User: The target is a phage head closure protein from Sphingomonas.

Target sequence: MPLRPGDLRQRVTIQEVSETLNAGGGKTKAWNDVATVWAQVTPSSGGEAFAQGVARNTQFYKVLIRYRAGVTPRNRMVWNGQPLNIRTCSDPDGTREALQMMAESGSPEPA

Starting nanobody, numbered sequentially: EVQLVESGGGLVQAGGSLRLSCAASGRTIDIGIMGWFRQAPGKERTFVARINGYSDRPYYADSVKGRFTISRDNAKNTVYLQMNSLKPEDTAIYYCAALDLSGLTKIKNYWGQGTQVTVSS

A model of the two together, with the target as the first chain:
């Protein structure tokens, strides 16, 4: 799917989990920034049933960026200070021009 | 097309336990989120618990936290709700739900027919 520069007007920071061993032999996990990129961020419909019932405000977003290898649902994004938990990633037409994601807003998901 | 089939409901005394099951059948899909809702008589359907498919991270309504446990068997496309320390307030029709997040633009919602849970005092 071709992308024009004007299609992507938001900034999102892509994050990954890193693990380190602590002094007691356990693991410490953190979200580390991978890149900050231009994105289109659009609210999605159809997920309202799961938006209630926890101490979290949940909204699904379609997020569109220029193609980038290595982004998976184990990654997370931050948009306007808000964590967006990646639920799906796809290259919509297989041309490696765009990466489309469905993301869920809410409290940061622990690593 | 996905179909959700609940089982495991029934009558139980307060303090007892039940385990609900919800099997997803039809086409094999990577369902991103599965969960449970309940509807007490005369009330709106409310959230109980959900589980994210890729992380198996559970989320619970405050009213059931510590008493209910959601889990998932990915090989069987089945989600379970273990309900312990049941109270009369837990009496409801329990519905399984799933979100198919594999679509590009629109989230598809799936619902089961429901299974009755009755907790006597």
């Amino acid at each position: 799917m071709p992308l024009r520069p004007g299609d992507l007007r938001q900034r999102v920071t892509i994050q990954e989990v890193s693990e380190t061993l602590n002094a007691g032999g356990g693991k410490t996990k953190a979200w580390n920034d991978v890149a900050t990129v231009w994105a289109q961020v659009t609210p999605s419909s159809g997920g309202e049933a799961f938006a209630q019932g926890v101490a979290r405000n949940t909204q699904f977003y379609k997020v569109l960026i220029r193609y980038r290898a290595g982004v998976t649902p184990r990654n997370r994004m931050v948009w306007n200070g808000q964590p967006l938990n990646i639920r799906t990633c796809s290259d919509p037409d297989g041309t490696r021009e765009a990466l489309q994601m469905m993301a869920e807003s809410g409290s940061p998901e622990p690593a | 097309e996905v179909q959700l089939v609940e089982s495991g409901g029934g009558l139980v005394q307060a303090g007892g336990s039940l385990r609900l099951s919800c099997a997803a059948s039809g086409r094999t899909i990577d369902i991103g989120i599965m969960g449970w809702f309940r509807q007490a008589p005369g009330k709106e359907r409310t959230f109980v618990a959900r589980i994210n498919g890729y992380s198996d991270r559970p989320y619970y309504a405050d009213s059931v936290k510590g008493r209910f446990t959601i889990s998932r068997d990915n090989a069987k496309n089945t989600v379970y709700l273990q309900m312990n320390s049941l109270k009369p307030e837990d009496t409801a029709i329990y519905y399984c739900a799933a979100l198919d997040l594999s679509g590009l633009t629109k989230i598809k919602n799936y619902w089961g027919q429901g299974t009755q849970v009755t907790v006597s005092s």

Expert: Every structure here, and every gain, loss or neutral effect, is a computational estimate rather than a measurement.

User: After G103->S in CDR3, how well does this binder bind?

Expert: Probably about as well as before. G103 only grazes target M102, and serine finds no lasting partner for its hydroxyl. Binder L104 picks up target K62 and M102, while binder I107 loses target G47. The starting design remains the parent sequence, the best so far and the basis for the next replacement.

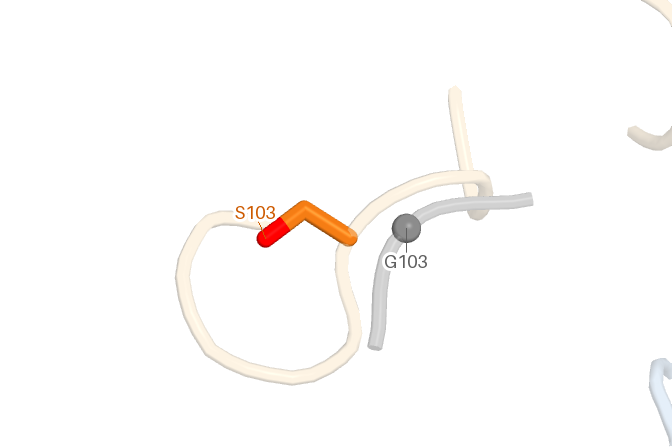
G103->S, with no target residue near enough to draw; close-ups show old side chains in gray, new ones in orange and target residues in blue. Each close-up shows one of several predicted models, with close polar atoms joined by dashes; a bond that most other predictions lack is treated as absent in the text.

User: With I33->A + Y54->W, is binding tightened or loosened?

Expert: Loosened, by the look of the prediction. In the parent, CDR1's I33 rests against target F50 and F60, and CDR2's Y54 against target P73 and R74. This design has no reliable modelled placement. Alanine may leave the aromatic rings poorly covered, or tryptophan may be too bulky, but the effects can't be separated. Neither is kept.

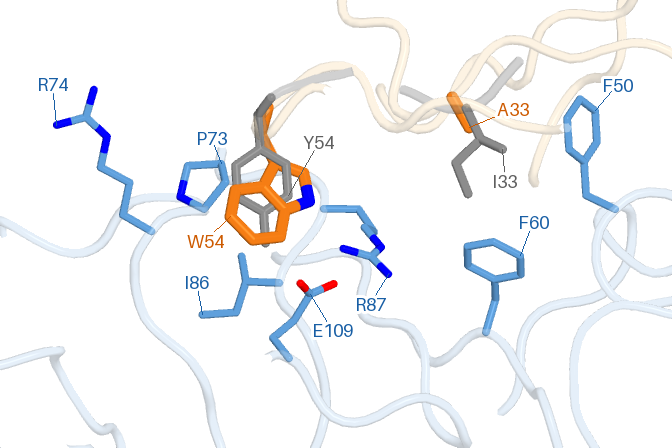
I33->A + Y54->W, with target F50, F60, P73, R74 and nearby residues.

User: Explain whether R57->Y gains or loses affinity compared with the parent sequence.

Expert: It gains a great deal of predicted affinity. Both side chains at this CDR2 position lie against target E109 and P110, but a flat aromatic ring may fit the proline better than flexible arginine does. Elsewhere, binder N52 meets target R87, binder T105 forms a backbone hydrogen bond with target S45, and binder I107 trades target G47 for S44. This design becomes the parent.

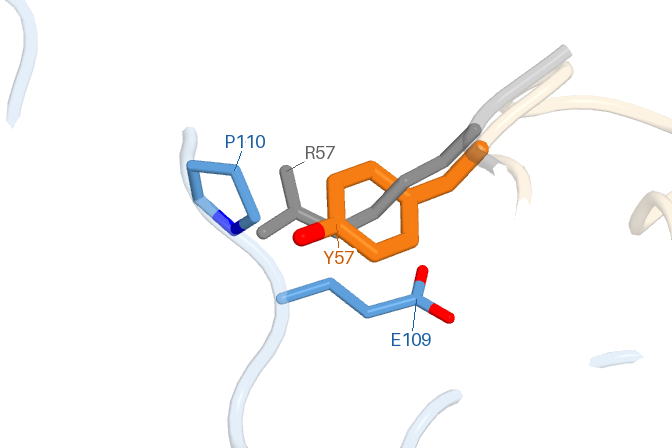
R57->Y, with target E109 and P110.

User: Does the K106->R design bind more tightly than the new parent?

Expert: No, predicted binding is essentially unchanged. This CDR3 replacement preserves the positive charge, and either residue only brushes target S45. Binder T105 loses its backbone bond to that serine at no apparent cost. K106 stays.

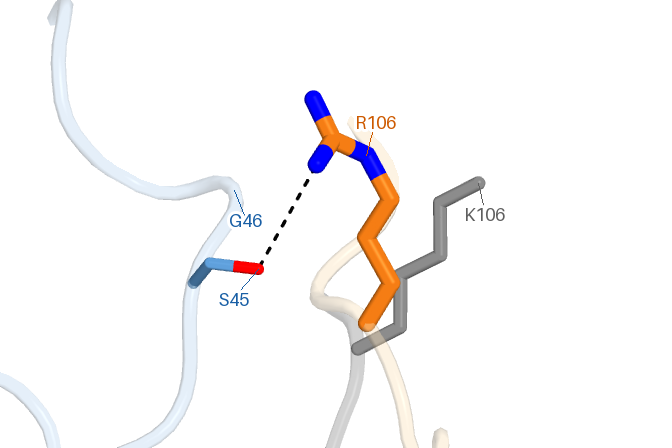
K106->R, with target S45 and G46.

User: I'm worried Y59->S might wreck binding. Should I be?

Expert: Yes, binding is predicted to worsen. Y59 in CDR2 leans on target V54 and E109 and hydrogen-bonds to the glutamate. Serine merely skims target G53 and V54. It still has a hydroxyl, but presumably lacks the reach and surface the ring provides, so Y59 stays.

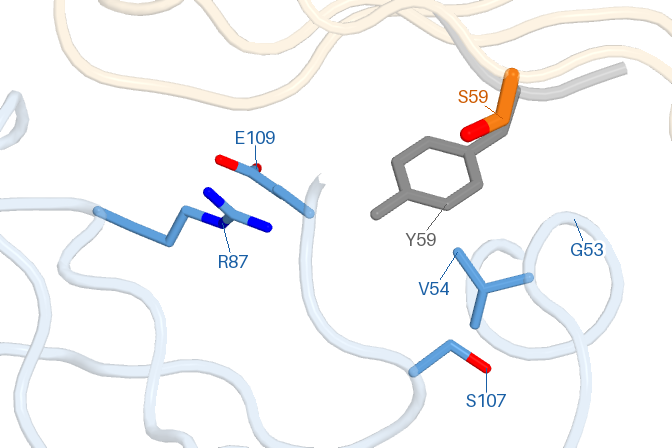
Y59->S, with target G53, V54, R87, S107 and E109.

User: How well does the binder do after L99->F?

Expert: It probably binds far less well. L99 in CDR3 nestles against target G47, F50 and F60. Phenylalanine keeps the first two but exchanges F60 for A49, and the backbone bond between binder T105 and target S45 disappears. The larger, rigid ring seems to fit poorly even among aromatic neighbours. The parent is unchanged.

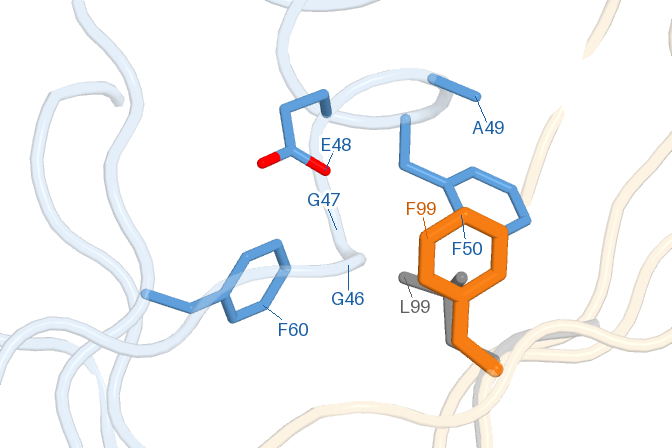
L99->F, with target G46 through F50, and F60.

User: Does D30->L + R50->L tighten or loosen binding?

Expert: It loosens it sharply, according to the prediction. D30 in CDR1 has no stable target contact, whereas R50 in CDR2 lies along target F50 and V54 and forms a salt bridge with target E104. The design can't be placed with confidence. Losing that bridge plausibly outweighs any relief of repulsion from nearby target R87, though neither replacement is tested alone. Both are dropped.

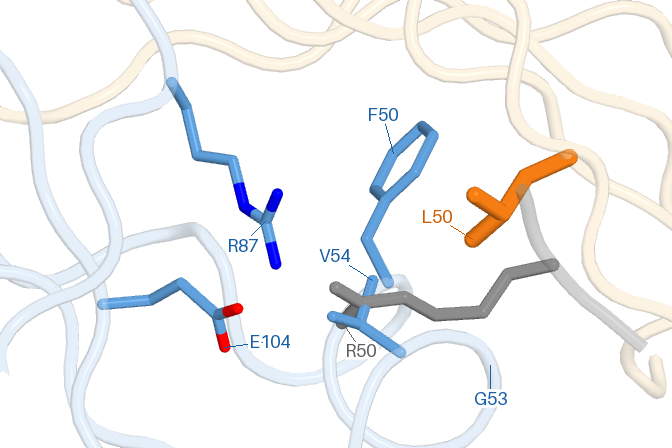
R50->L, with target F50, G53, V54, R87 and E104.

User: Does D30->E + T105->E gain or lose affinity?

Expert: Neither; computed affinity is about the same. Binder position 30 still has no steady partner. In CDR3, T105's backbone bond to target S45 gives way to a glancing contact between E105 and target S44. As with K106->R, that bond alone appears to matter little. The parent stands.

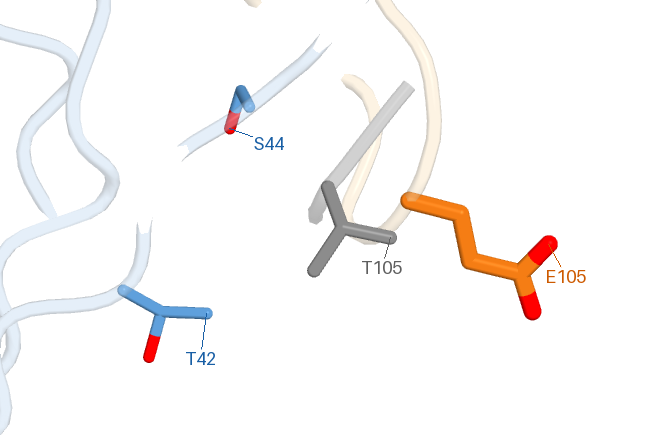
T105->E, with target T42 and S44.

User: Does the R50->I + Y54->F design bind more tightly than the parent?

Expert: No; predicted binding is much weaker. Isoleucine can't reproduce R50's salt bridge to target E104, and phenylalanine removes the hydroxyl from a ring lying against target P73 and R74. There is no trustworthy pose to inspect. Both designs with a hydrophobic residue at binder position 50 fare badly, which implicates the arginine's loss without isolating it. Neither replacement carries forward.

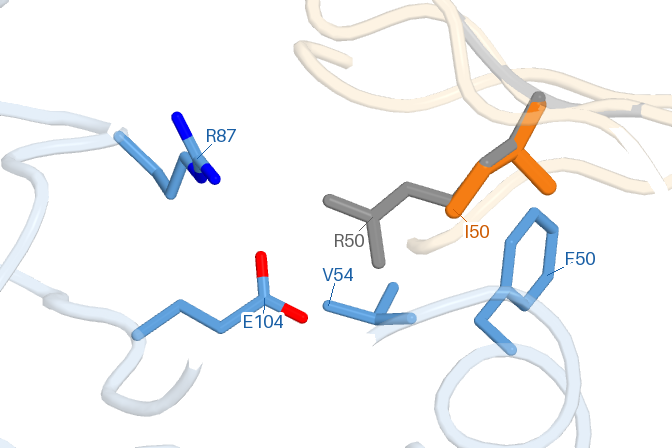
R50->I, laid onto the parent's pose, with target F50, V54, R87 and E104.

User: Should I worry that N52->V might ruin binding?

Expert: Yes, binding is expected to worsen greatly. N52 in CDR2 touches target R87 and hydrogen-bonds to target E109; valine keeps only the R87 contact. Binder Y57 also loses its packing against that glutamate, Y59 its hydrogen bond to it, and R50 its contact with target V54. Binder Y54 and Y59 reach target T88 and P108, respectively, but apparently can't make up for the disrupted polar network. N52 stays.

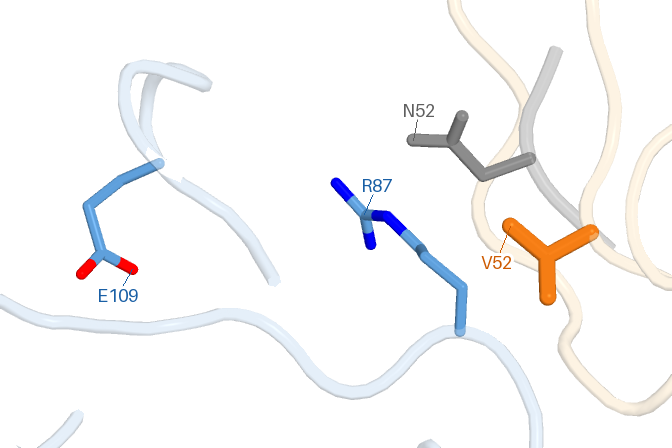
N52->V, with target R87 and E109.

User: After G32->S + T105->L, how well does it bind?

Expert: Probably better than before. L105 retains the backbone bond to target S45 and adds packing against target T42 and K62, whose long hydrocarbon stem can suit leucine. Binder L104 gains contact with target Q100 and a backbone hydrogen bond to S44, while binder F47 gains one to target Q52. Position 32 in CDR1 has no steady contact before or after, so leucine is the likelier contributor, though serine could act indirectly. Both enter the parent sequence.

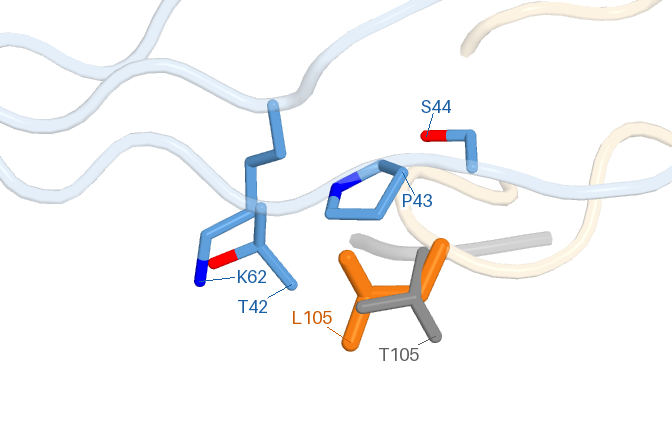
T105->L, with target T42, P43, S44 and K62.

User: With Y57->R + L105->V, is binding tighter or looser?

Expert: Looser, going by the prediction. R57 touches target E109 but lacks tyrosine's contact with P110, while V105 keeps leucine's partners. Binder Y59 stops packing against target E109, and binder F47 loses its bond to target Q52. This fits the earlier preference for Y57, although the shorter valine may share the blame. Both are discarded.

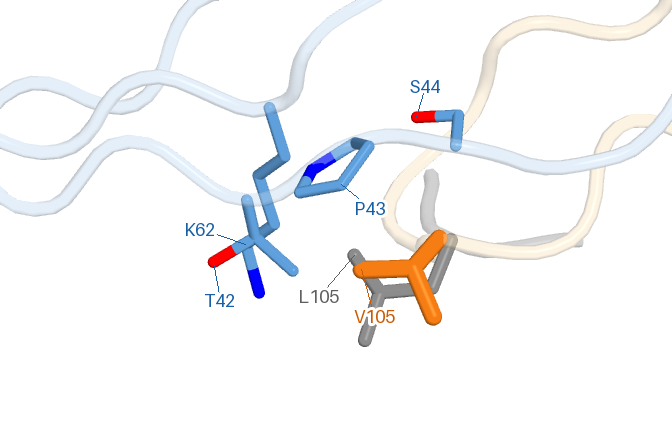
L105->V, with target T42, P43, S44 and K62.

User: Explain whether I107->L gains or loses affinity against the parent.

Expert: It gains predicted affinity. Either isomer at this CDR3 position sits against target S44, G46, F60 and M102 and bonds backbone to backbone with S45. In the binder's framework, F47 loses its contacts with target Q52, and W111 loses target A49. The contacts don't explain the gain, though leucine's different branching may fit more comfortably. This design becomes the parent.

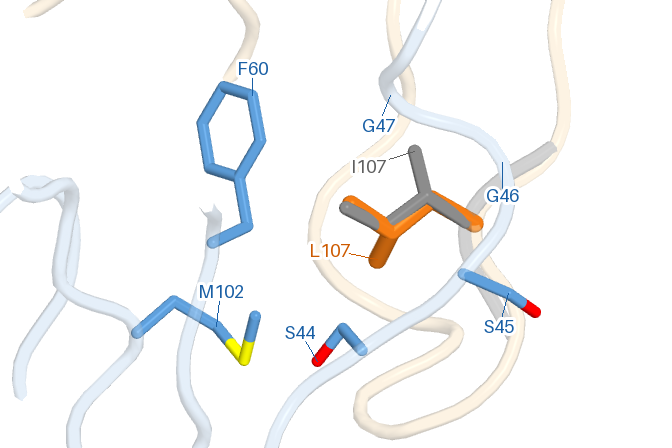
I107->L, with target S44 through G47, F60 and M102.

User: Does Y59->L + N109->R bind more tightly than that parent?

Expert: No; modelled binding is weaker. L59 touches target P108, giving up tyrosine's hold on V54 and E109. Binder N52 loses its hydrogen bond to that glutamate too, and Y57 its packing there. In CDR3, N109's hydrogen bond to the target G46 backbone is exchanged for arginine's packing against target A49 and F50. The result echoes Y59->S, but either replacement could contribute, and neither is kept.

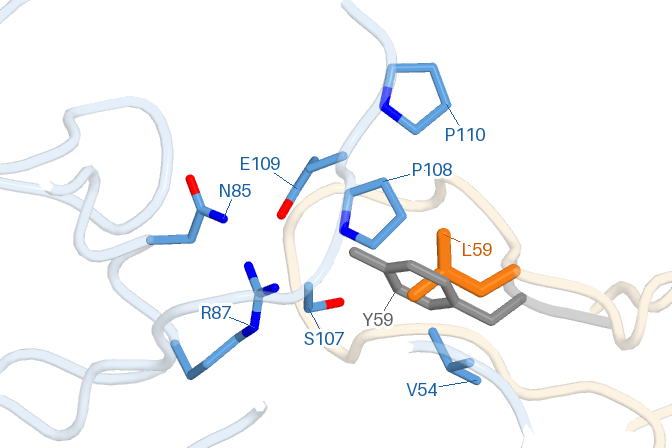
Y59->L, with target V54, N85, R87 and S107 through P110.

User: I'm concerned G35->P + L105->V might spoil binding. Should I be?

Expert: Yes, it is predicted to weaken. G35 in CDR1 scarcely reaches target F50, whereas proline presses against it, as binder N109 now does. However, binder I33 and F37 both lose that ring, and F37 also loses target A49. V105 again preserves leucine's contacts. Proline may displace more useful packing, but valine appears in both this and an earlier weaker design and can't be cleared. The parent stays.

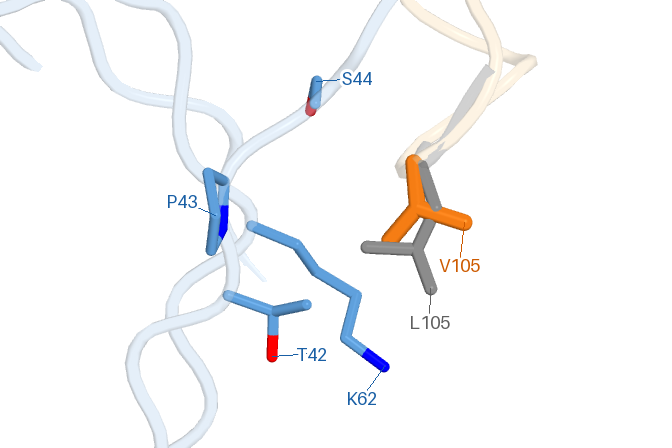
L105->V, beside target T42 through S44, and K62.

User: After L99->D, how well does this binder bind?

Expert: Probably far less well than before. Leucine covers target G47, F50 and F60, and with aspartate no dependable bound arrangement emerges. Burying a short, charged side chain against those rings would likely strip away its water without supplying a partner. L99 stays.

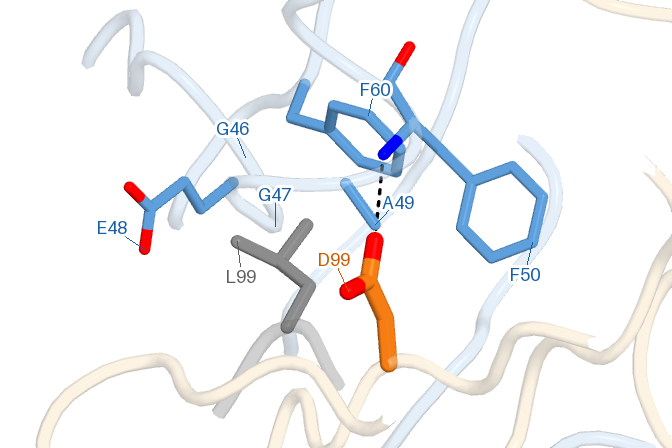
L99->D, with target G46 through F50, and F60.

User: Which design comes out best, and what does this target want from a binder?

Expert: The best carries G32->S + R57->Y + T105->L + I107->L. It is predicted to bind far better than the start, with a confidently modelled interface.

Final sequence: EVQLVESGGGLVQAGGSLRLSCAASGRTIDISIMGWFRQAPGKERTFVARINGYSDYPYYADSVKGRFTISRDNAKNTVYLQMNSLKPEDTAIYYCAALDLSGLLKLKNYWGQGTQVTVSS

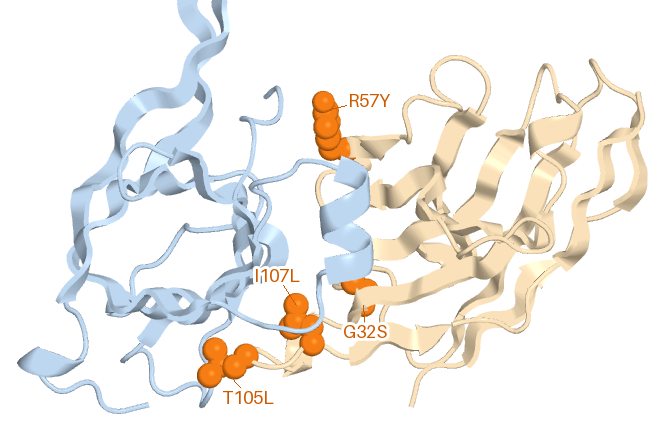
The whole final complex, with the target pale blue, the binder pale orange and side chains that differ from the start as orange spheres.

The predictions favor closely fitted hydrophobic side chains around target F50 and F60, supplied by binder I33, F37, A97, L99, L101 and L107. Shape matters: leucine does much better than phenylalanine or aspartate at 99, and better than isoleucine at 107.

Along target S44 and S45, they favor backbone hydrogen bonds from binder L104, L105 and L107, whose side chains together cover target T42, K62, Q100 and M102. The support for L105 comes from designs that also change another position.

In CDR2, they favor polar and aromatic residues: R50 for the salt bridge to target E104, N52 and Y59 for hydrogen bonds to target E109, and Y57 for packing against target E109 and P110.

The replacements to avoid are a bulky ring or negative charge at binder position 99, valine at 52 and serine at 59. Paired replacements also caution against making 50 hydrophobic, shrinking 33 or putting proline at 35. Conservative changes at the binder's peripheral positions 30, 103 and 106 bring no predicted benefit.